# Swapping residues on a nanobody against a HEAT repeat protein

The target was a HEAT repeat domain-containing protein from Micrococcaceae, or possibly one domain of it. Its modelled binding site spanned helices and adjoining loops, mixing charged side chains with small or nonpolar residues.

Target sequence: MDRHDWDVHLPEPHRPRPDAGPVPPAAVLAGLESEDWQVREAACRVAGGQGVTEAERALEGLLADPDPRVRSAAAHALGTVGRESAARVLHGLVMDPDSVLASAAEEALERIAERLGRPDLRPGTDY

Starting nanobody: QVQLQESGGGLVQPGGSLRLSCAASGTDIGLNIMGWYRQAPGKERELVASITPDDKKNYAESVEGRFTISRDNVKNTLYLQMNSLKPEDTAMYYCRDLTENSWGQGTQVTVSS

The predicted pose of the binder on its target:
Amino acid sequence: MDRHDWDVHLPEPHRPRPDAGPVPPAAVLAGLESEDWQVREAACRVAGGQGVTEAERALEGLLADPDPRVRSAAAHALGTVGRESAARVLHGLVMDPDSVLASAAEEALERIAERLGRPDLRPGTDY
Amino acid sequence: QVQLQESGGGLVQPGGSLRLSCAASGTDIGLNIMGWYRQAPGKERELVASITPDDKKNYAESVEGRFTISRDNVKNTLYLQMNSLKPEDTAMYYCRDLTENSWGQGTQVTVSS
């Protein structure tokens, strides 16, 4: 039953309760693996909002999630926790057929470049 | 230069099976995020299956349980096993290397009686 540690309140198992405290990184990682796209999307937002750097690799994989809402949420989260490996994939996505994902990838690259002091990672560079 | 070449498409009856192949050169697909996309007439291209270097596989809800993505790193070839095919699976299928942002030319799958 309690398959998602970040969802600490059972009455609404697919929606985290406000003020439940920080979600442990292991629970965020489990949410990123959920069969439910809504849980995966929410886990992306938590990972970005809490700066869960342990989630970077899982989030990179979710850039290829078949659900477009999960792809977009993963891109935004990587703007907060992503590093050079995430930027490499995001650069390919700025021309993605999904225009929402393409825009999210562009925004994420700007944030990564600024956070790392790496202007060479910005969209439109020769990365 | 990355090149991706799809094959294995064709005409099949509902309930039938096909296996798509995507032969890659100029890249090591075992190190990259790879995906199969499809585009039906008049519809947007959509991601139907993906695989990461860690062998994490994801599927669109519409194909879950029927399609299986896999790869052979020795042959540098990506596969899509498509079972229990339905007419709504009719589309042009594309292989993509997301890490290198490269596309194949596509292979047509047509499911009709």

Structures and outcomes alike were computed, not measured, with each effect judged by comparing predicted interfaces. Every candidate was built on the best design so far, called the working design, and compared with it. Numbering runs sequentially along each chain and follows no antibody scheme. Residues belong to the nanobody unless marked as the target's.

## Y59E, E100Q and N101Q

The first candidate combined Y59E in CDR2 with E100Q and N101Q in CDR3. Tyr59 had grazed target Pro66, Glu100 had no consistent partner, and Asn101 had rested against target Gly92.

At first pass, the trio seemed to hurt predicted binding, and it was dropped. Glu59 still grazed the proline and Gln100 remained free, while Gln101 added contact with target His91 and a hydrogen bond to the backbone of target Arg88. These contacts did not explain the loss.

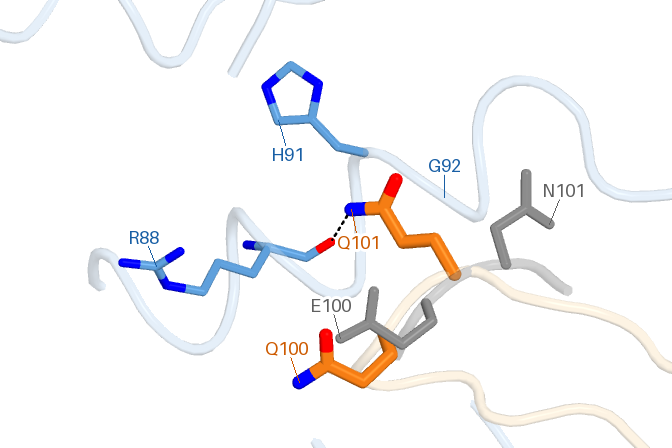
N101Q and E100Q near target Arg88, His91 and Gly92, with old side chains gray, new ones orange and target residues blue. Here and below, any dashes link polar atoms that lie close in one sampled model; the text goes by what most predictions agree on, which may be fewer bonds.

## P53D

P53D replaced a CDR2 proline that had no lasting contact with the target. Predicted affinity improved, and the swap was kept. Asp53 formed a salt bridge with target Arg57, although freeing the loop from proline's rigid ring may also have mattered.

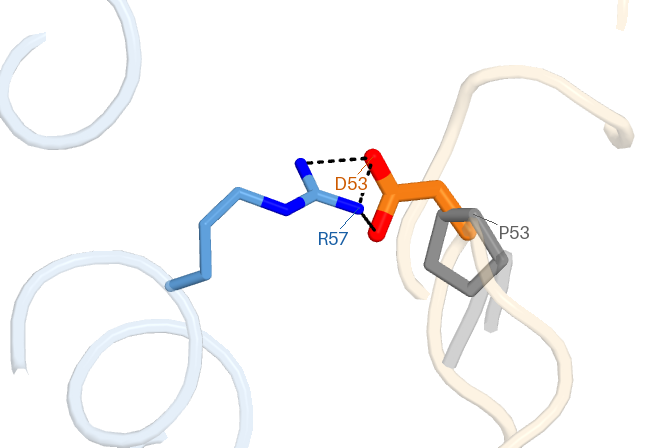
P53D beside target Arg57.

## D53N

D53N exchanged the aspartate paired with target Arg57 for a neutral amide. Against the working design, this variant was predicted to bind tighter, and it took over. Asn53 only brushed the arginine, but neighbouring Asp54 now settled against it. One well-placed acid may have been enough in this setting.

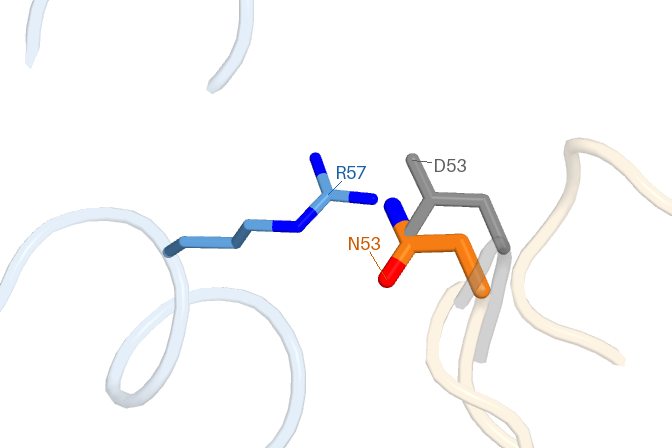
D53N beside target Arg57.

## L98Y

L98Y put an aromatic ring in CDR3, where Leu98 had leaned on target Ala64. The computed verdict was inconsequential, so leucine stayed. Tyr98 held that contact and also reached target Leu93, suggesting room for a larger residue but little reward for one.

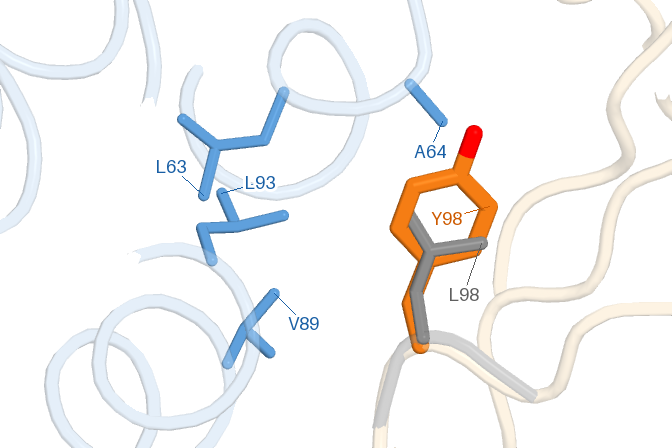
L98Y with target Leu63, Ala64, Val89 and Leu93.

## S50T, D54S and R96K

S50T, D54S and R96K changed three polar side chains. In CDR2, Ser50 had nestled against target Ala64 and hydrogen-bonded to its backbone, while Asp54 had paired with target Arg57. In CDR3, Arg96 had made a salt bridge to target Asp96 and a hydrogen bond to the backbone of target Gly92.

The predicted effect was much weaker binding, and the candidate was discarded. The pose shifted, both salt bridges and the hydrogen bond from position 50 disappeared, and Leu47, Leu98 and Trp103 lost packing contacts. Lys56 also came near the like charge of target Arg40. No single swap could be blamed.

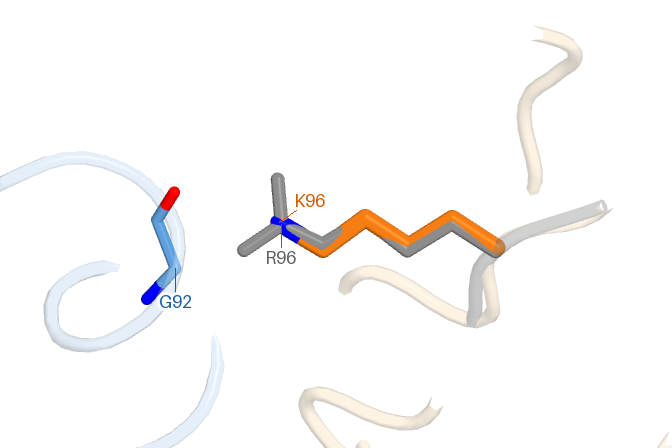
R96K near target Gly92, with the old binder laid onto the new pose.

## N101Q

N101Q, now alone, lengthened the amide side chain that lay against target Gly92. If the binder took on this swap, its engagement was expected to be impaired, so Asn101 remained. Gln101 again reached target His91 and the backbone of target Arg88. Holding a more flexible side chain in place may have cost more than these contacts returned.

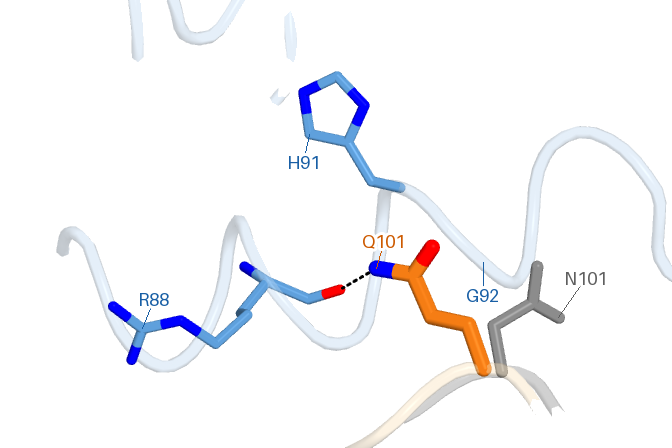
N101Q with target Arg88, His91 and Gly92.

## N53S

N53S shortened the residue that skimmed target Arg57. On a quick reading of the prediction, it seemed to hurt binding and was set aside. Ser53 hydrogen-bonded to the arginine, but Asp54 no longer lay against it. As with D53N, the neighbour's fit may have counted for more than a direct bond from position 53.

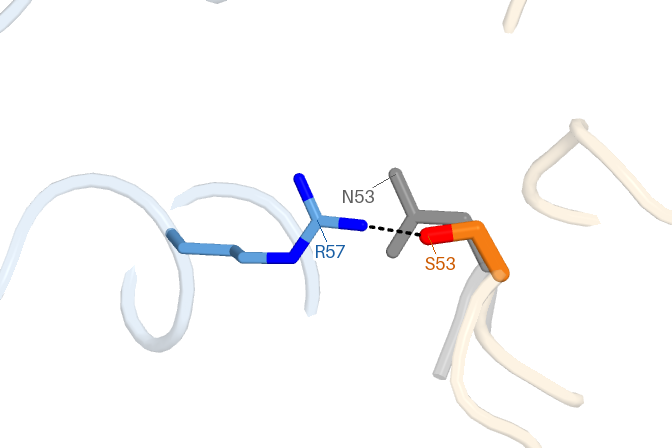
N53S beside target Arg57.

## R96P

R96P replaced the arginine that linked target Asp96 and the backbone of target Gly92. Predicted affinity was severely compromised, and arginine stayed. No reliable pose emerged, so new contacts could not be read. Proline lacks both charge and hydrogen bond donors, and it may also have distorted the base of CDR3.

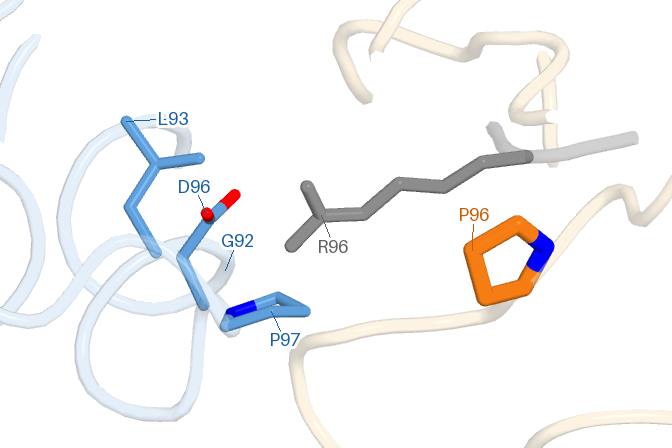
R96P with target Gly92, Leu93, Asp96 and Pro97.

## N58Y, Y59L and R96Q

This candidate joined N58Y and Y59L in CDR2 with R96Q. Asn58 had sat against target Pro66, Tyr59 had grazed it, and Arg96 had held target Gly92 and Asp96.

Compared with the working design, the variant was predicted to bind far more weakly and was dropped. Tyr58 spread across target Gly61, Leu62 and Pro66, Leu59 stayed peripheral, and Ile33 met target Val89. Gln96 had no stable partner, a plausible cause of the decline, though the swap was not tested alone.

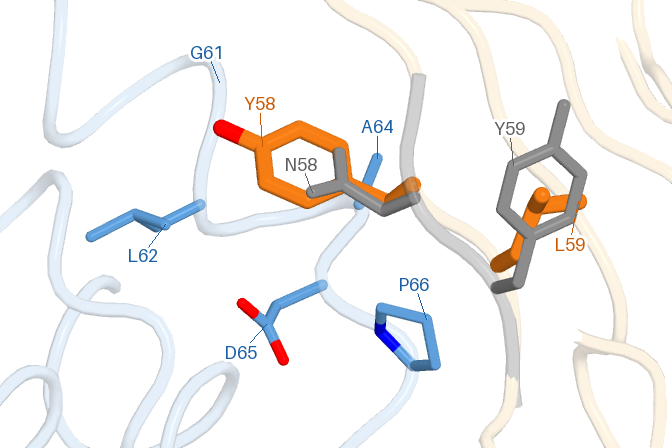
N58Y and Y59L with target Gly61, Leu62, Ala64, Asp65 and Pro66.

## N58R

N58R placed a long, positive side chain where Asn58 had touched target Pro66. The modelled verdict was beneficial, and the swap entered the working design. Arg58 kept that contact, formed a salt bridge with target Asp65 and hydrogen-bonded to the backbone of target Leu32. These gains apparently outweighed any repulsion from nearby target Arg40.

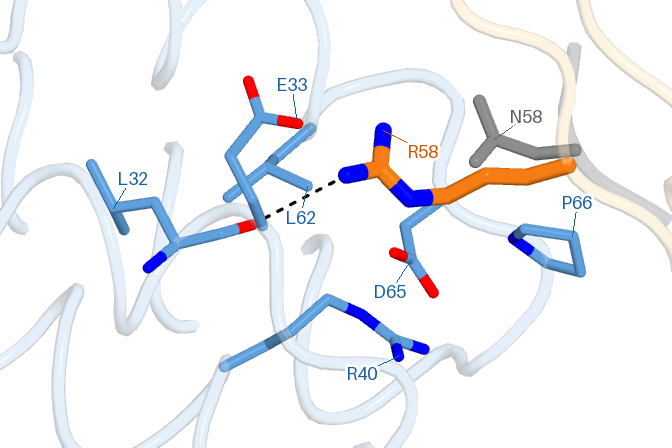
N58R with target Leu32, Glu33, Arg40, Leu62, Asp65 and Pro66.

## K56R

K56R altered the CDR2 lysine paired with target Glu33. Binding was predicted to get neither stronger nor weaker, so lysine stayed. Arg56 preserved the salt bridge and added packing against the glutamate, suggesting that either positive side chain could serve.

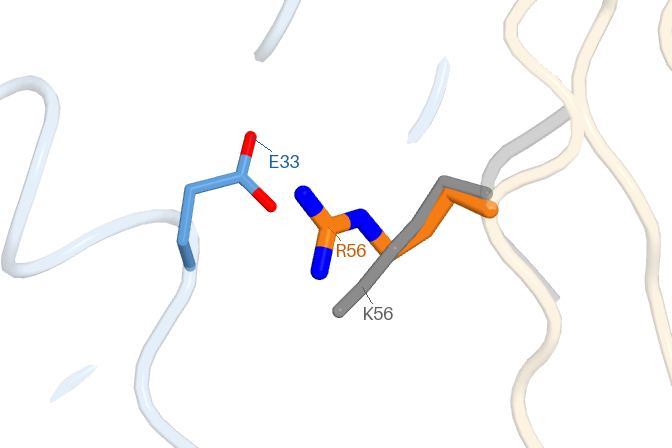
K56R beside target Glu33.

## T52S, N53T and R58N

T52S, N53T and R58N all fell in CDR2. Thr52 had rested on target Gly61, Asn53 had skimmed target Arg57, and Arg58 had engaged target Leu32, Asp65 and Pro66.

With these swaps, engagement was expected to be greatly impaired, and none was kept. Ser52 and Thr53 made only glancing contacts, Asn58 retained just the proline, and Asp54 lost its salt bridge. Undoing N58R probably contributed, but the other swaps may have shared the cost.

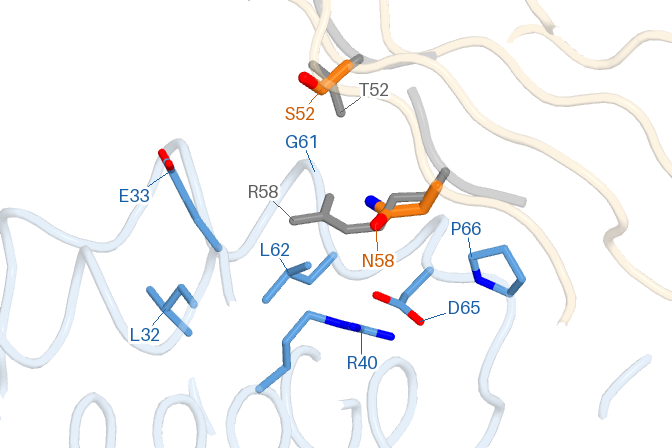
R58N and T52S with target Leu32, Glu33, Arg40, Gly61, Leu62, Asp65 and Pro66.

## S50E, T52L and R96K

S50E, T52L and R96K replaced the serine bonded to target Ala64, the threonine against target Gly61 and the arginine holding target Gly92 and Asp96.

In the model, the set seemed to hurt binding badly, and it was rejected. The nanobody could not be placed with confidence. Crowding by Glu50 or the shorter reach of Lys96 were possible causes, but neither was isolated.

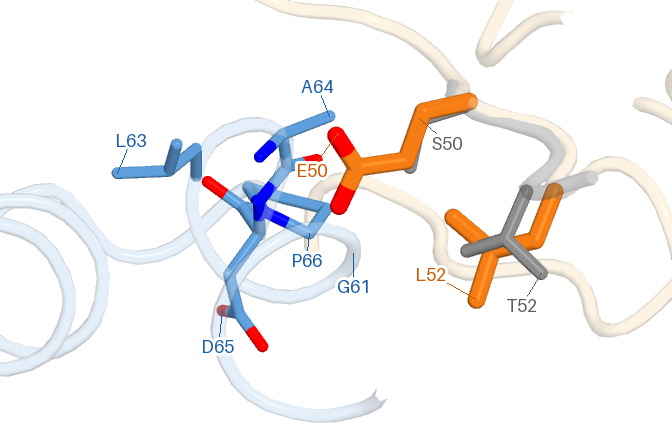
S50E and T52L, laid onto the earlier design's pose, with target Gly61, Leu63, Ala64, Asp65 and Pro66.

## S50T

S50T alone added a methyl group to the residue that touched target Ala64 and bonded to its backbone. Predicted affinity was heavily compromised, so serine remained. Thr50 kept both interactions, and Ile33 gained contact with target Val89, leaving the loss unexplained by contacts. The space may have been too tight for a branched side chain.

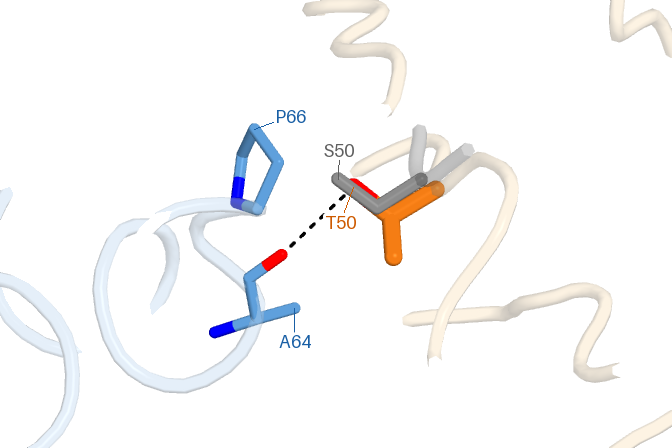
S50T with target Ala64 and Pro66.

## N53D, Y59H and N101H

N53D, Y59H and N101H came together. Asn53 and Tyr59 had lightly touched target Arg57 and Pro66, respectively, and Asn101 had lain against target Gly92.

Set beside the working design, this variant was predicted to bind tighter, and all three swaps were carried forward. Asp53 regained its salt bridge, while His59 stayed peripheral. His101 lay against target His91 and Gly92 and hydrogen-bonded to the backbones of target Arg88 and Gly92.

Arg58 also traded its backbone bond from target Leu32 to target Gly61, settled against target Asp65 and left the vicinity of target Arg40. Either loop could have supplied the gain.

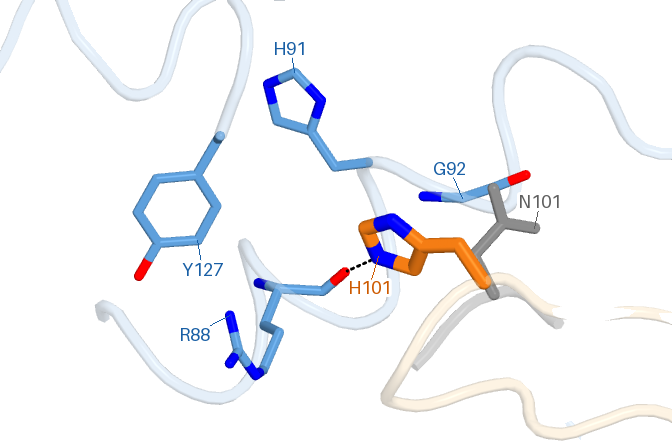
N101H with target Arg88, His91, Gly92 and Tyr127.

## D53P

D53P restored the original proline in place of the aspartate paired with target Arg57. The prediction rated it inconsequential, and Asp53 stayed. Pro53 made no lasting contact, so the salt bridge appeared dispensable here. Given the earlier gain from P53D, this position's value probably depended on the surrounding sequence.

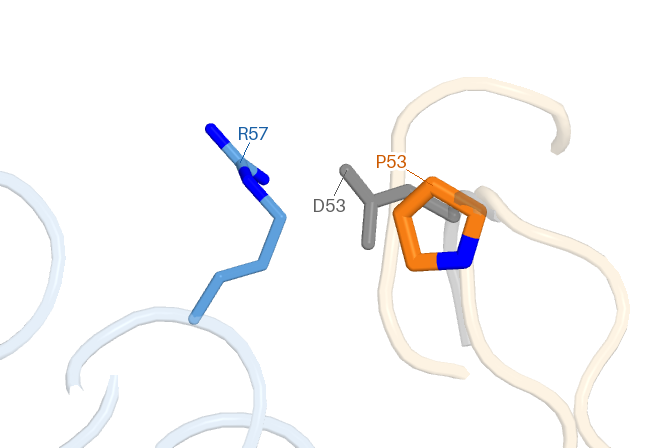
D53P beside target Arg57.

## S50L, D54G and T99L

S50L, D54G and T99L removed three polar side chains. Ser50 had bonded to target Ala64, Asp54 by now only brushed target Arg57, and Thr99 in CDR3 had skimmed target Arg88 and Val89.

The expected effect was far weaker binding, and the candidate was discarded. It yielded no trustworthy pose. Bulk at position 50 was a reasonable suspect after S50T, though the other swaps could not be cleared.

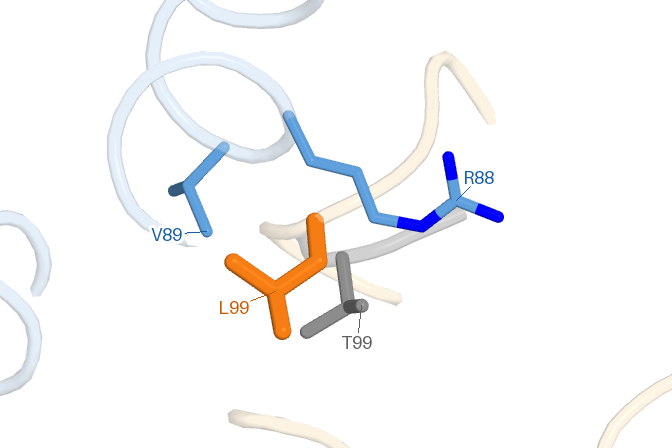
T99L, laid onto the earlier design's pose, with target Arg88 and Val89.

## I33S, D54W and H59W

I33S shrank a CDR1 residue that had leaned on target Glu60. D54W and H59W enlarged residues that had grazed target Arg57 and Pro66.

If the binder took on all three, its engagement was predicted to be sharply impaired, so they were left out. Ser33 lost contact, Trp54 covered target Arg57 and Gly61, and Trp59 remained marginal. Glu100 also lost a salt bridge with target Arg88. The new aromatic packing apparently could not offset the losses.

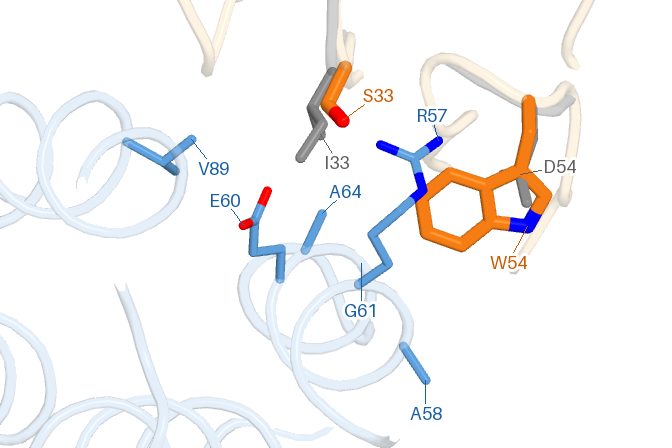
D54W and I33S with target Arg57, Ala58, Glu60, Gly61, Ala64 and Val89.

## H59W

H59W alone replaced the histidine at the edge of target Pro66. It seemed binding-neutral in the prediction, and histidine stayed. Trp59 made the same faint contact, suggesting that the previous decline involved I33S, D54W or both.

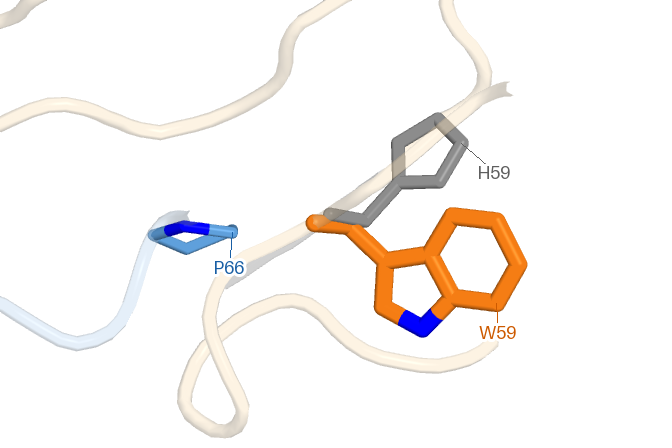
H59W beside target Pro66.

## The final design and what the target favored

The best design overall came from the N53D, Y59H and N101H candidate. It differed from the start by P53D, N58R, Y59H and N101H and was predicted to bind far better, with a confidently modelled interface.

Final nanobody: QVQLQESGGGLVQPGGSLRLSCAASGTDIGLNIMGWYRQAPGKERELVASITDDDKKRHAESVEGRFTISRDNVKNTLYLQMNSLKPEDTAMYYCRDLTEHSWGQGTQVTVSS

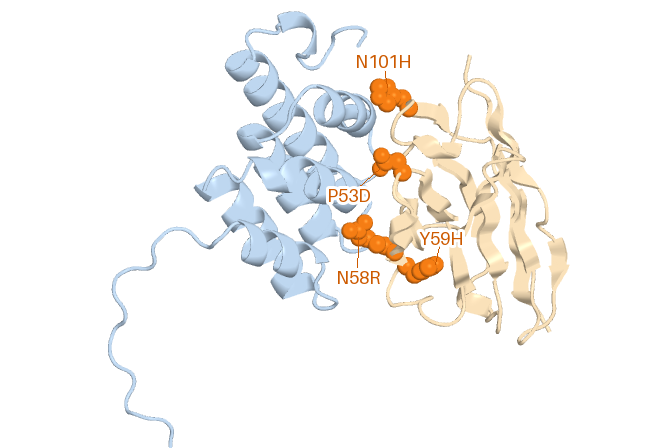
The final complex, with the target pale blue, the binder pale orange and side chains that differ from the start as orange spheres.

The predictions favored a small serine at position 50 against target Ala64, an arginine at 96 spanning target Gly92 and Asp96, and an arginine at 58 paired with target Asp65. Either lysine or arginine at 56 suited target Glu33. Histidine at 101 fitted along the target helix, though its gain came only alongside other swaps. Around these, Ile33 met target Glu60, Leu47 and Leu98 covered target Ala64, and framework Arg45 and Trp103 rested on target Pro97.

Position 98 tolerated tyrosine, 59 tolerated tryptophan, and the preference at 53 varied with context. The predictions argued against enlarging Ser50, replacing Arg96 or putting glutamine at 101, and against trusting a swap merely because it added contacts.